Nanobody mutations against the tryptophan synthase alpha chain

The starting design is a 113-residue nanobody, modelled against a mostly helical surface of the tryptophan synthase alpha chain from Chlorobium luteolum. Every structure and outcome here is computed, and none is measured.

Target: MTQKKENRITARLREDRKLLLAYYMPEFPVAGSTLPVLEALQDGGADIIELGIPFSDPVGDGPVIQNAAHIAIRNGVSVRSLLELVRKARAGEGCRKITVPILLMGYSNPLIAYGGDCFLHDAVKAGVDGLLIPDLPPEESADFLQRAKSLGLTVVYLISPVTPPERIEWIDSLSTDFSYCLAVNATTGTAKLADASTEASVDRYLERVRLHARKKFVVGFGIRDRARVEHMWRLADGAVVGTALLEHIAGAPNPGEAARRAGEFWRGLR

Starting nanobody: QVQLQESGGGLVQPGGSLRLSCAASGTDRILLTLGWYRQAPGKERELVASITSVGETKYAESVEGRFTISRDNVKNTLYLQMNSLKPEDTAMYYCRDYGTLSWGQGTQVTVSS

Computed backbone of the complex, before any changes:
Amino acid sequence: MTQKKENRITARLREDRKLLLAYYMPEFPVAGSTLPVLEALQDGGADIIELGIPFSDPVGDGPVIQNAAHIAIRNGVSVRSLLELVRKARAGEGCRKITVPILLMGYSNPLIAYGGDCFLHDAVKAGVDGLLIPDLPPEESADFLQRAKSLGLTVVYLISPVTPPERIEWIDSLSTDFSYCLAVNATTGTAKLADASTEASVDRYLERVRLHARKKFVVGFGIRDRARVEHMWRLADGAVVGTALLEHIAGAPNPGEAARRAGEFWRGLR
Amino acid sequence: QVQLQESGGGLVQPGGSLRLSCAASGTDRILLTLGWYRQAPGKERELVASITSVGETKYAESVEGRFTISRDNVKNTLYLQMNSLKPEDTAMYYCRDYGTLSWGQGTQVTVSS
């Protein structure tokens, strides 16, 4: 009988407190930025760092993340080089040793091209703690994601505003540690930003998730400052900040300045 | 910081009723989802009932039909009406604010003949 090995994400989620998660795109804005930025985010108090695997055709990414992904690809990021960056970060090579939990987020095609199961083994060996693969829902990925779980990786599933209660409960039962709640997005065409009915609709959506989920969940939409973090913490167990972080570092001319800006920004959210 | 204070616990005979209250202080905002939990000796704390800011509710199967959760958003107070009490309902009862992860200190409910 195989027991699940507790990983860094699982351990972090046992802490009874609200979490602040950073989304970062490797080698953005300039080559060499990853290790210094990871160090700065850790020093700034990021509870979990989500590293994006860049992909040339990411459905559902907003324009800031799409641009960051294009730059990362131009700077030579691949699944293999990203795993090497994680290995270096964990070993303290080129930065202080990175102990903050690391979640990889990426679409399925680059992972299939890497070799599927080889990716899972290499990710664990490099020190990756979990995965979020937006285009692999539980119905279409049971074997691959089950193998990820058997290797001790956290697997994060998505909940959306249109997810019915029974499916929220099912997704919650499948999640190893937490679920990710998607925004009311502009592709629905119905969201009217910043009005009272739209805000009440978001609150109602997330309270419904709270009612039906027994495990924790995080949200990562529209979060640009401390006030918005605090609002989302009233609704969810964690807040994910990505677009605003990427915008804040986008103009940095070198890795040191990217790290300085990332640290400054992150401390301001805390 | 939100502070939560439970009251209304006590000793009651099987089949009896109690009404628990949880008063929230330290905030002028309406709290969002609130819940009642209980912990019997030697057992883990378990969810009894939850209620959203707009009154949607969910109950544990063991109490459904017997317990009613409610709230007063003007007073920032959470209630649990407990009817048809059984010895198995004996526990320390806690209220929780999910938004701040705050717990009250608890109120003891003892159901015995």

Numbering is sequential along each chain, not by an antibody scheme. In CDR1, R29 lies against target R234, like charge beside like, L32 packs on target E207, R234 and L235, and T33 hydrogen-bonds to E207. In CDR2, T52 and S53 also meet E207, while K58 pairs with target E169 and covers L211. CDR3 reaches a target loop: R96 pairs with D16, Y98 contacts K18 and the helical R210, and L101 rests on R17 and K18. Each step mutates the nanobody's parent sequence, the best design so far.

Step 1. L32P/R96L/Y98H scores far below the starting design. The model cannot place this variant reliably, so only the old contacts can guide us. Proline restricts the CDR1 backbone, leucine cannot pair with target D16, and histidine offers less surface to target R210. Any of these could be responsible.

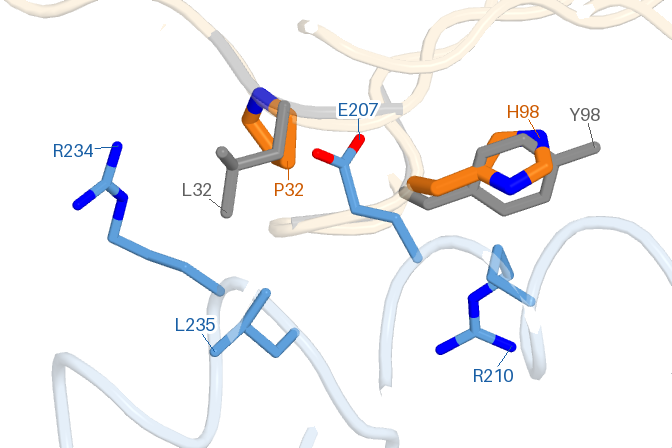
L32P and Y98H overlaid on the earlier pose near target E207, R210, R234 and L235, with old side chains gray, new ones orange and target residues blue. The close-ups each come from a single predicted structure, whose polar contacts are dashed; the text follows the consensus of the predictions, so the two can differ.

Step 2. With L32V/S50R, predicted affinity is much lower, and again no dependable pose emerges. Valine may be too short to reach target L235, or arginine may fit poorly where serine only grazed target L211.

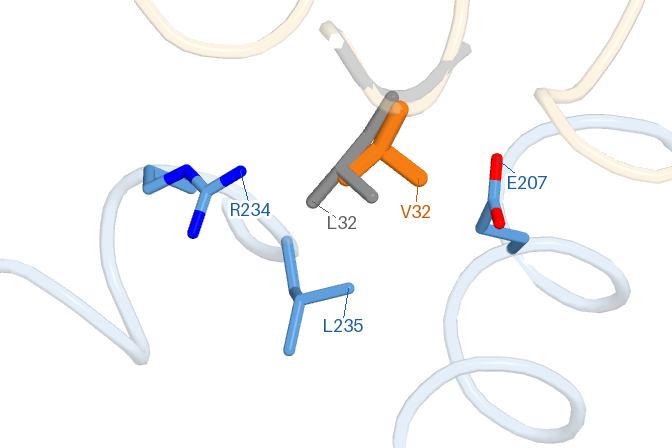
L32V overlaid on the earlier pose, with target E207, R234 and L235.

Step 3. I30P/L32E also scores far below the parent sequence, with its placement uncertain. Glutamate would put an acid beside target E207 and the hydrophobic L235. I30 only brushed target R234, but proline there could reshape the loop.

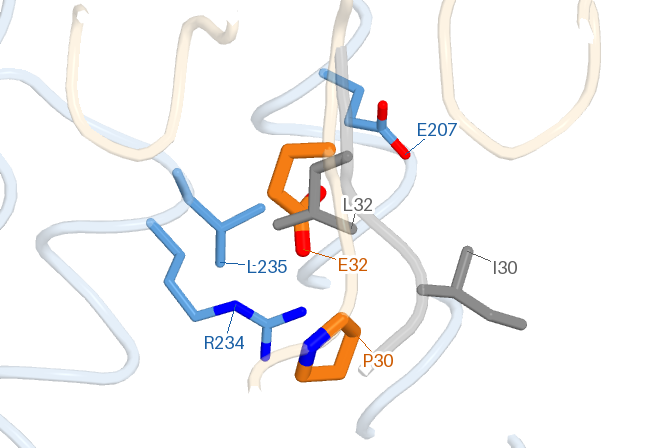
L32E and I30P overlaid on the earlier pose, with target E207, R234 and L235.

Step 4. T57N/Y98R gives a lower predicted affinity. The pose is unreliable, but T57 had little contact to lose, so suspicion falls on Y98R, which replaces a ring lying on target R210 with a like charge.

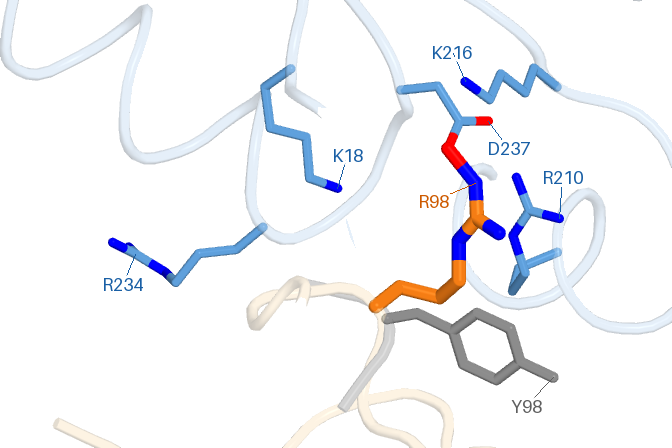
Y98R with target K18, R210, K216, R234 and D237.

Step 5. R29E/V54Y scores far above the starting design and becomes the parent sequence. E29 turns the like-charge encounter with target R234 into a salt bridge. Where V54 made no lasting contact, tyrosine lies against target R204 and E207, whose long side chains offer a ring plenty of surface. Nanobody E56 also settles on target L211. Both mutations look useful, though their shares cannot be separated.

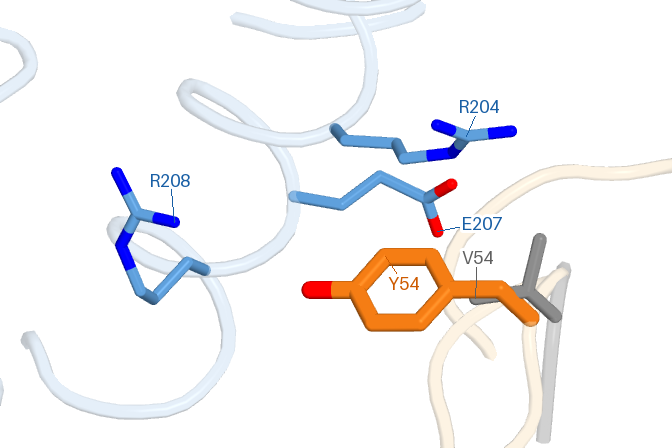
V54Y with target R204, E207 and R208.

Step 6. Predicted affinity is much lower for L32Y/L101G, which has no trustworthy pose. Glycine removes the side chain that covered target R17 and K18, while tyrosine needs more room near target L235. This pair cannot tell us which matters.

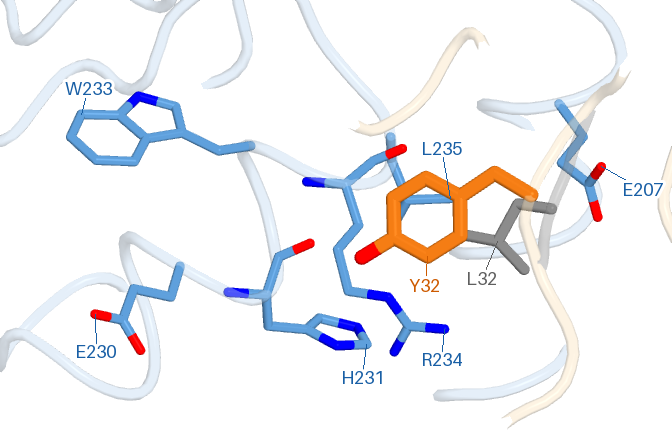
L32Y overlaid on the earlier pose, with target E207, E230, H231, W233, R234 and L235.

Step 7. E29I/I30V/Y98R falls far below the parent sequence and cannot be placed with confidence. Isoleucine gives up the salt bridge to target R234, and arginine again replaces the ring on target R210. I30 held R234 through its backbone, which valine could in principle still do.

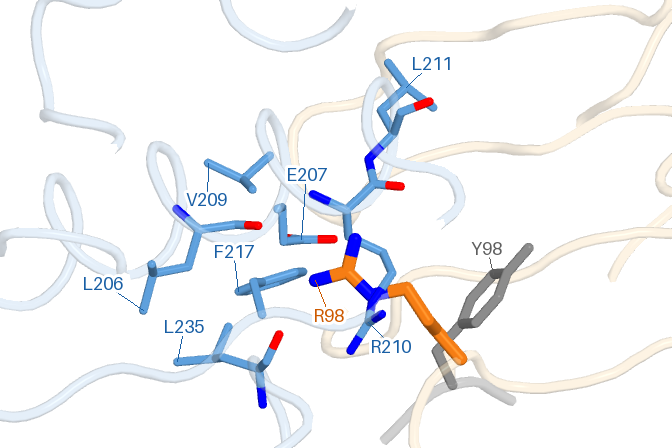
Y98R overlaid on the earlier pose, with target L206, E207, V209, R210, L211, F217 and L235.

Step 8. S50K/G99A scores above the parent sequence, and both mutations are carried forward. Serine hardly reached target L211, whereas lysine packs on it and hydrogen-bonds to the backbone of target R210 and A213. Carbonyls exposed at a helix end are natural partners for such an amino group. A99 adds a methyl against target R234, which glycine only skimmed. Nanobody E56 loses its contact with L211.

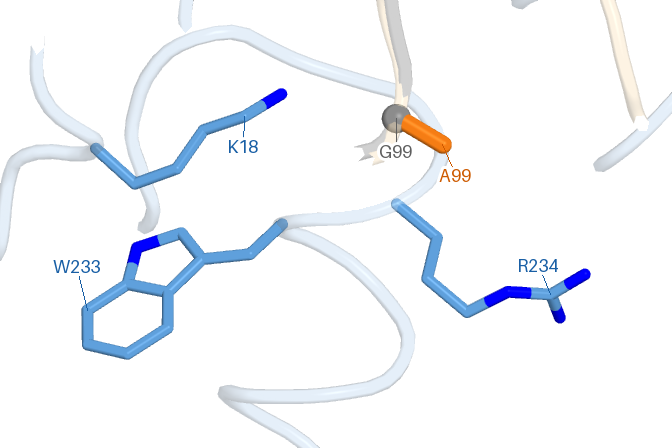
G99A with target K18, W233 and R234.

Step 9. For K50S/L101G, predicted affinity is far lower. S50 loses the hydrogen bonds to the target backbone, G101 lets go of target R17 and K18, and the bridge from R96 to target D16 disappears. Nanobody E56 returns to target L211 and pairs with R208, evidently without making up the loss.

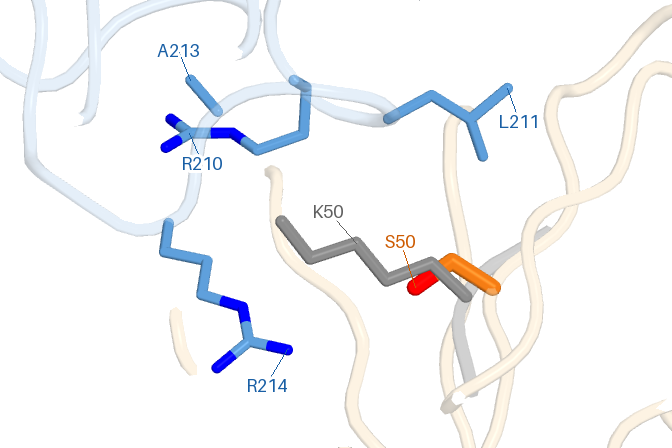
K50S with target R210, L211, A213 and R214.

Step 10. S53N/Y54V scores below the parent sequence. Asparagine fails to reproduce serine's hydrogen bonds to target E207, valine loses the ring's contacts with target R204 and E207, and nanobody T52 comes off E207 too. The likely cost is a looser CDR2 grip on this glutamate.

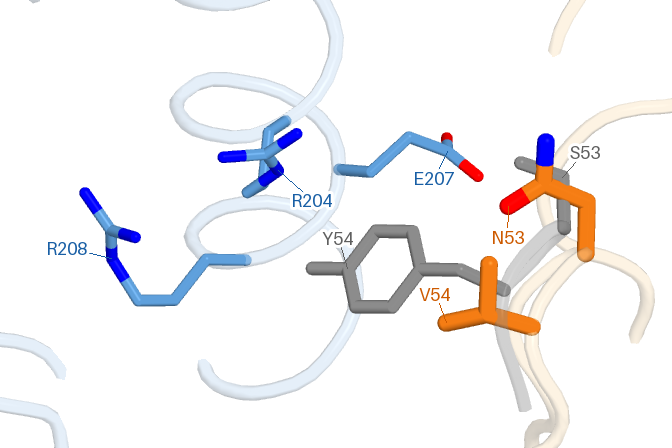
Y54V and S53N with target R204, E207 and R208.

Step 11. L32Y/K50S has a much lower predicted affinity and no reliable pose. It again removes the lysine that held the backbone of target R210 and A213, so the loss cannot be pinned on the tyrosine.

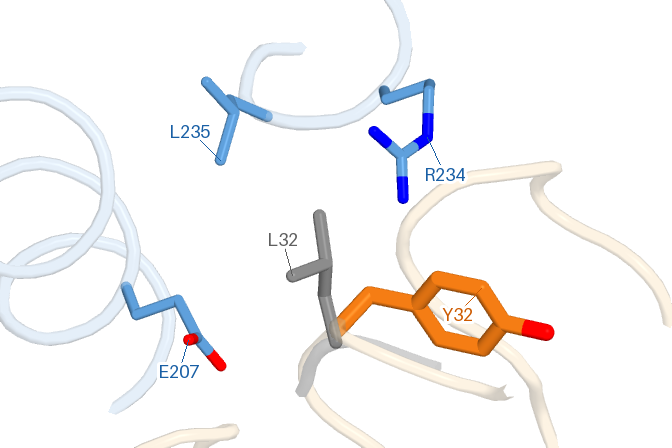
L32Y overlaid on the earlier pose, with target E207, R234 and L235.

Step 12. T52I/Y98N/L101G lands far below the parent sequence. With the pose undetermined, I can only infer that shrinking two CDR3 side chains uncovers target R210, R17 and K18. Isoleucine also adds bulk where threonine fitted against target E207 and L211.

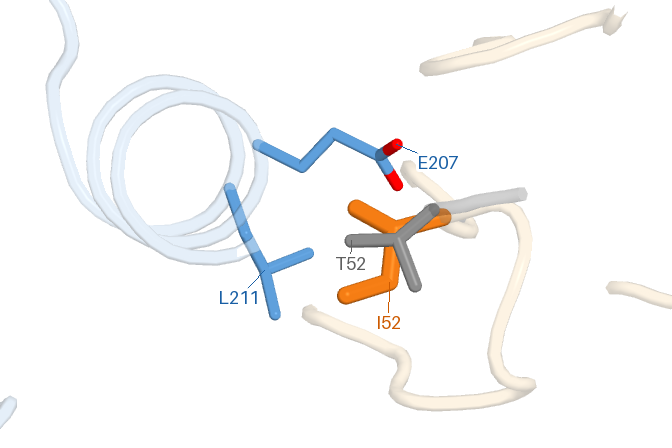
T52I with target E207 and L211.

Step 13. K50S/L101R scores far below the parent sequence. R101 looks well connected, keeping the packing on target R17 and K18 and pairing with D16 and D237, though it approaches the positive K216. Nanobody A99 gains a backbone hydrogen bond to target K18, and E56 contacts target R208 and L211. But R96 loses D16 and the K50 hydrogen bonds are gone, as in step 9, which suggests that the new salt bridges cannot replace them.

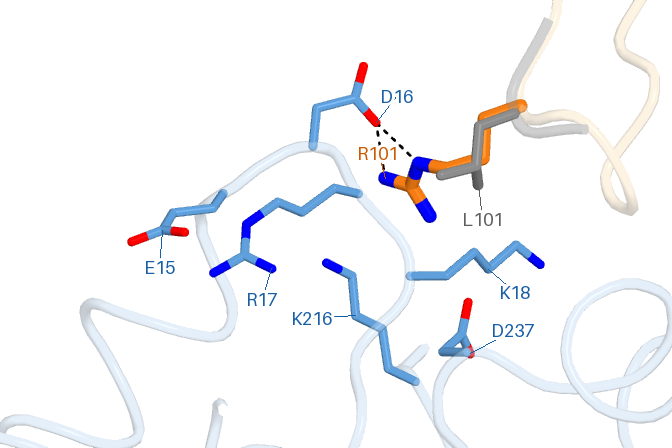
L101R with target E15, D16, R17, K18, K216 and D237.

Step 14. Predicted affinity is higher with L32Y/T33V/T100S, which becomes the parent sequence. Y32 keeps leucine's packing on target E207, R234 and L235, and extends to D203 with a hydrogen bond. V33 gives up threonine's hydrogen bonds but packs on target E207 and R210. S100, like T100, makes no stable contact, and nanobody E56 regains target L211. Tyrosine's reach is a plausible source of the gain, but context seems to matter: the Y32 variants in steps 6 and 11 both lacked K50 and V33.

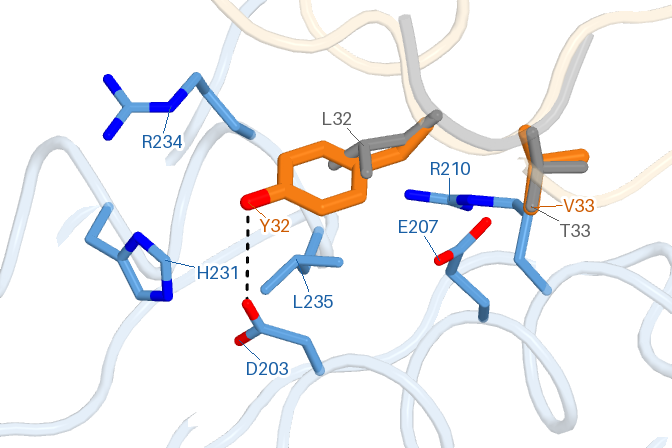
L32Y and T33V with target D203, E207, R210, H231, R234 and L235.

Step 15. Y54D/T57F/A99N scores below the parent sequence. Aspartate only brushes target R204 and no longer covers E207, and nanobody E56 leaves target L211. F57 is as marginal on L211 as threonine was, and N99 packs on target R234 as alanine did. As in step 10, losing the ring at 54 is a likely cause.

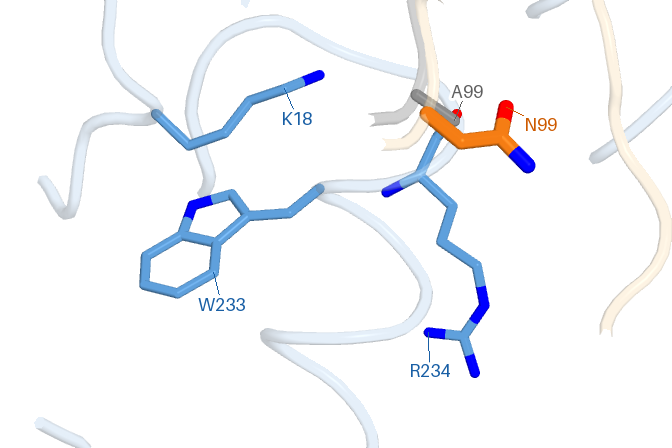
A99N with target K18, W233 and R234.

Step 16. E29Q/V33Y has a far lower predicted affinity, and the model finds no convincing placement. Glutamine lacks the charge to pair with target R234, and tyrosine may be too large for valine's seat against target E207 and R210.

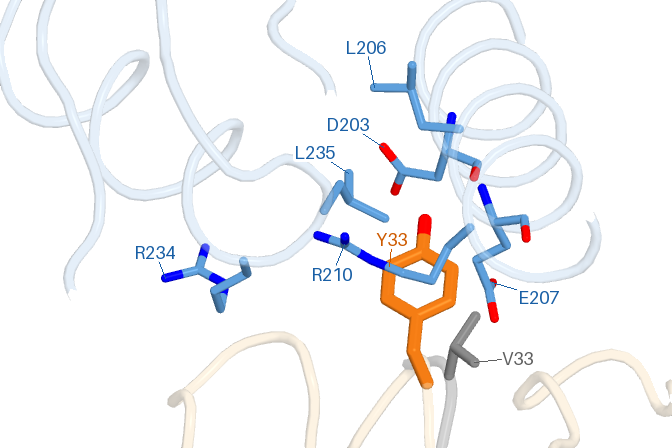
V33Y overlaid on the earlier pose, with target D203, L206, E207, R210, R234 and L235.

The best design is the one from step 14, which carries R29E/L32Y/T33V/S50K/V54Y/G99A/T100S. It scores far above the start, and its interface is predicted with confidence.

Final nanobody: QVQLQESGGGLVQPGGSLRLSCAASGTDEILYVLGWYRQAPGKERELVAKITSYGETKYAESVEGRFTISRDNVKNTLYLQMNSLKPEDTAMYYCRDYASLSWGQGTQVTVSS

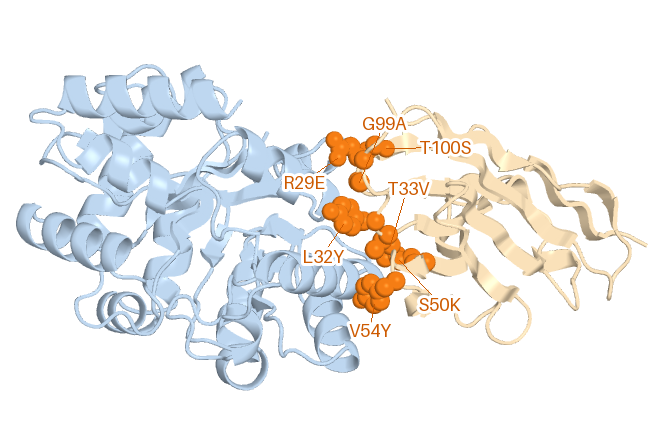
The final complex, with the target pale blue, the nanobody pale orange and side chains that differ from the start as orange spheres.

The predictions favor a binder that covers target E207, R210, L211 and R234, though no mutation was tried alone. In CDR1, that means an acid at 29 for R234, a large side chain at 32 against L235 (tyrosine also reaches D203), and a compact one at 33. In CDR2, they favor lysine at 50 for the backbone of R210 and A213, small hydroxyl residues at 52 and 53 beside E207, and an aromatic ring at 54 over R204 and E207. K58, never varied, pairs with target E169. In CDR3, the best design keeps R96 for target D16, Y98 on R210, alanine at 99 against R234, and L101 on R17 and K18.

The changes to avoid, by these predictions, are removing the acid at 29, the lysine at 50 or the rings at 54 and 98, and cutting 101 back to glycine. With less evidence, the same goes for proline in CDR1, a short or acidic residue at 32, and bulk at 33.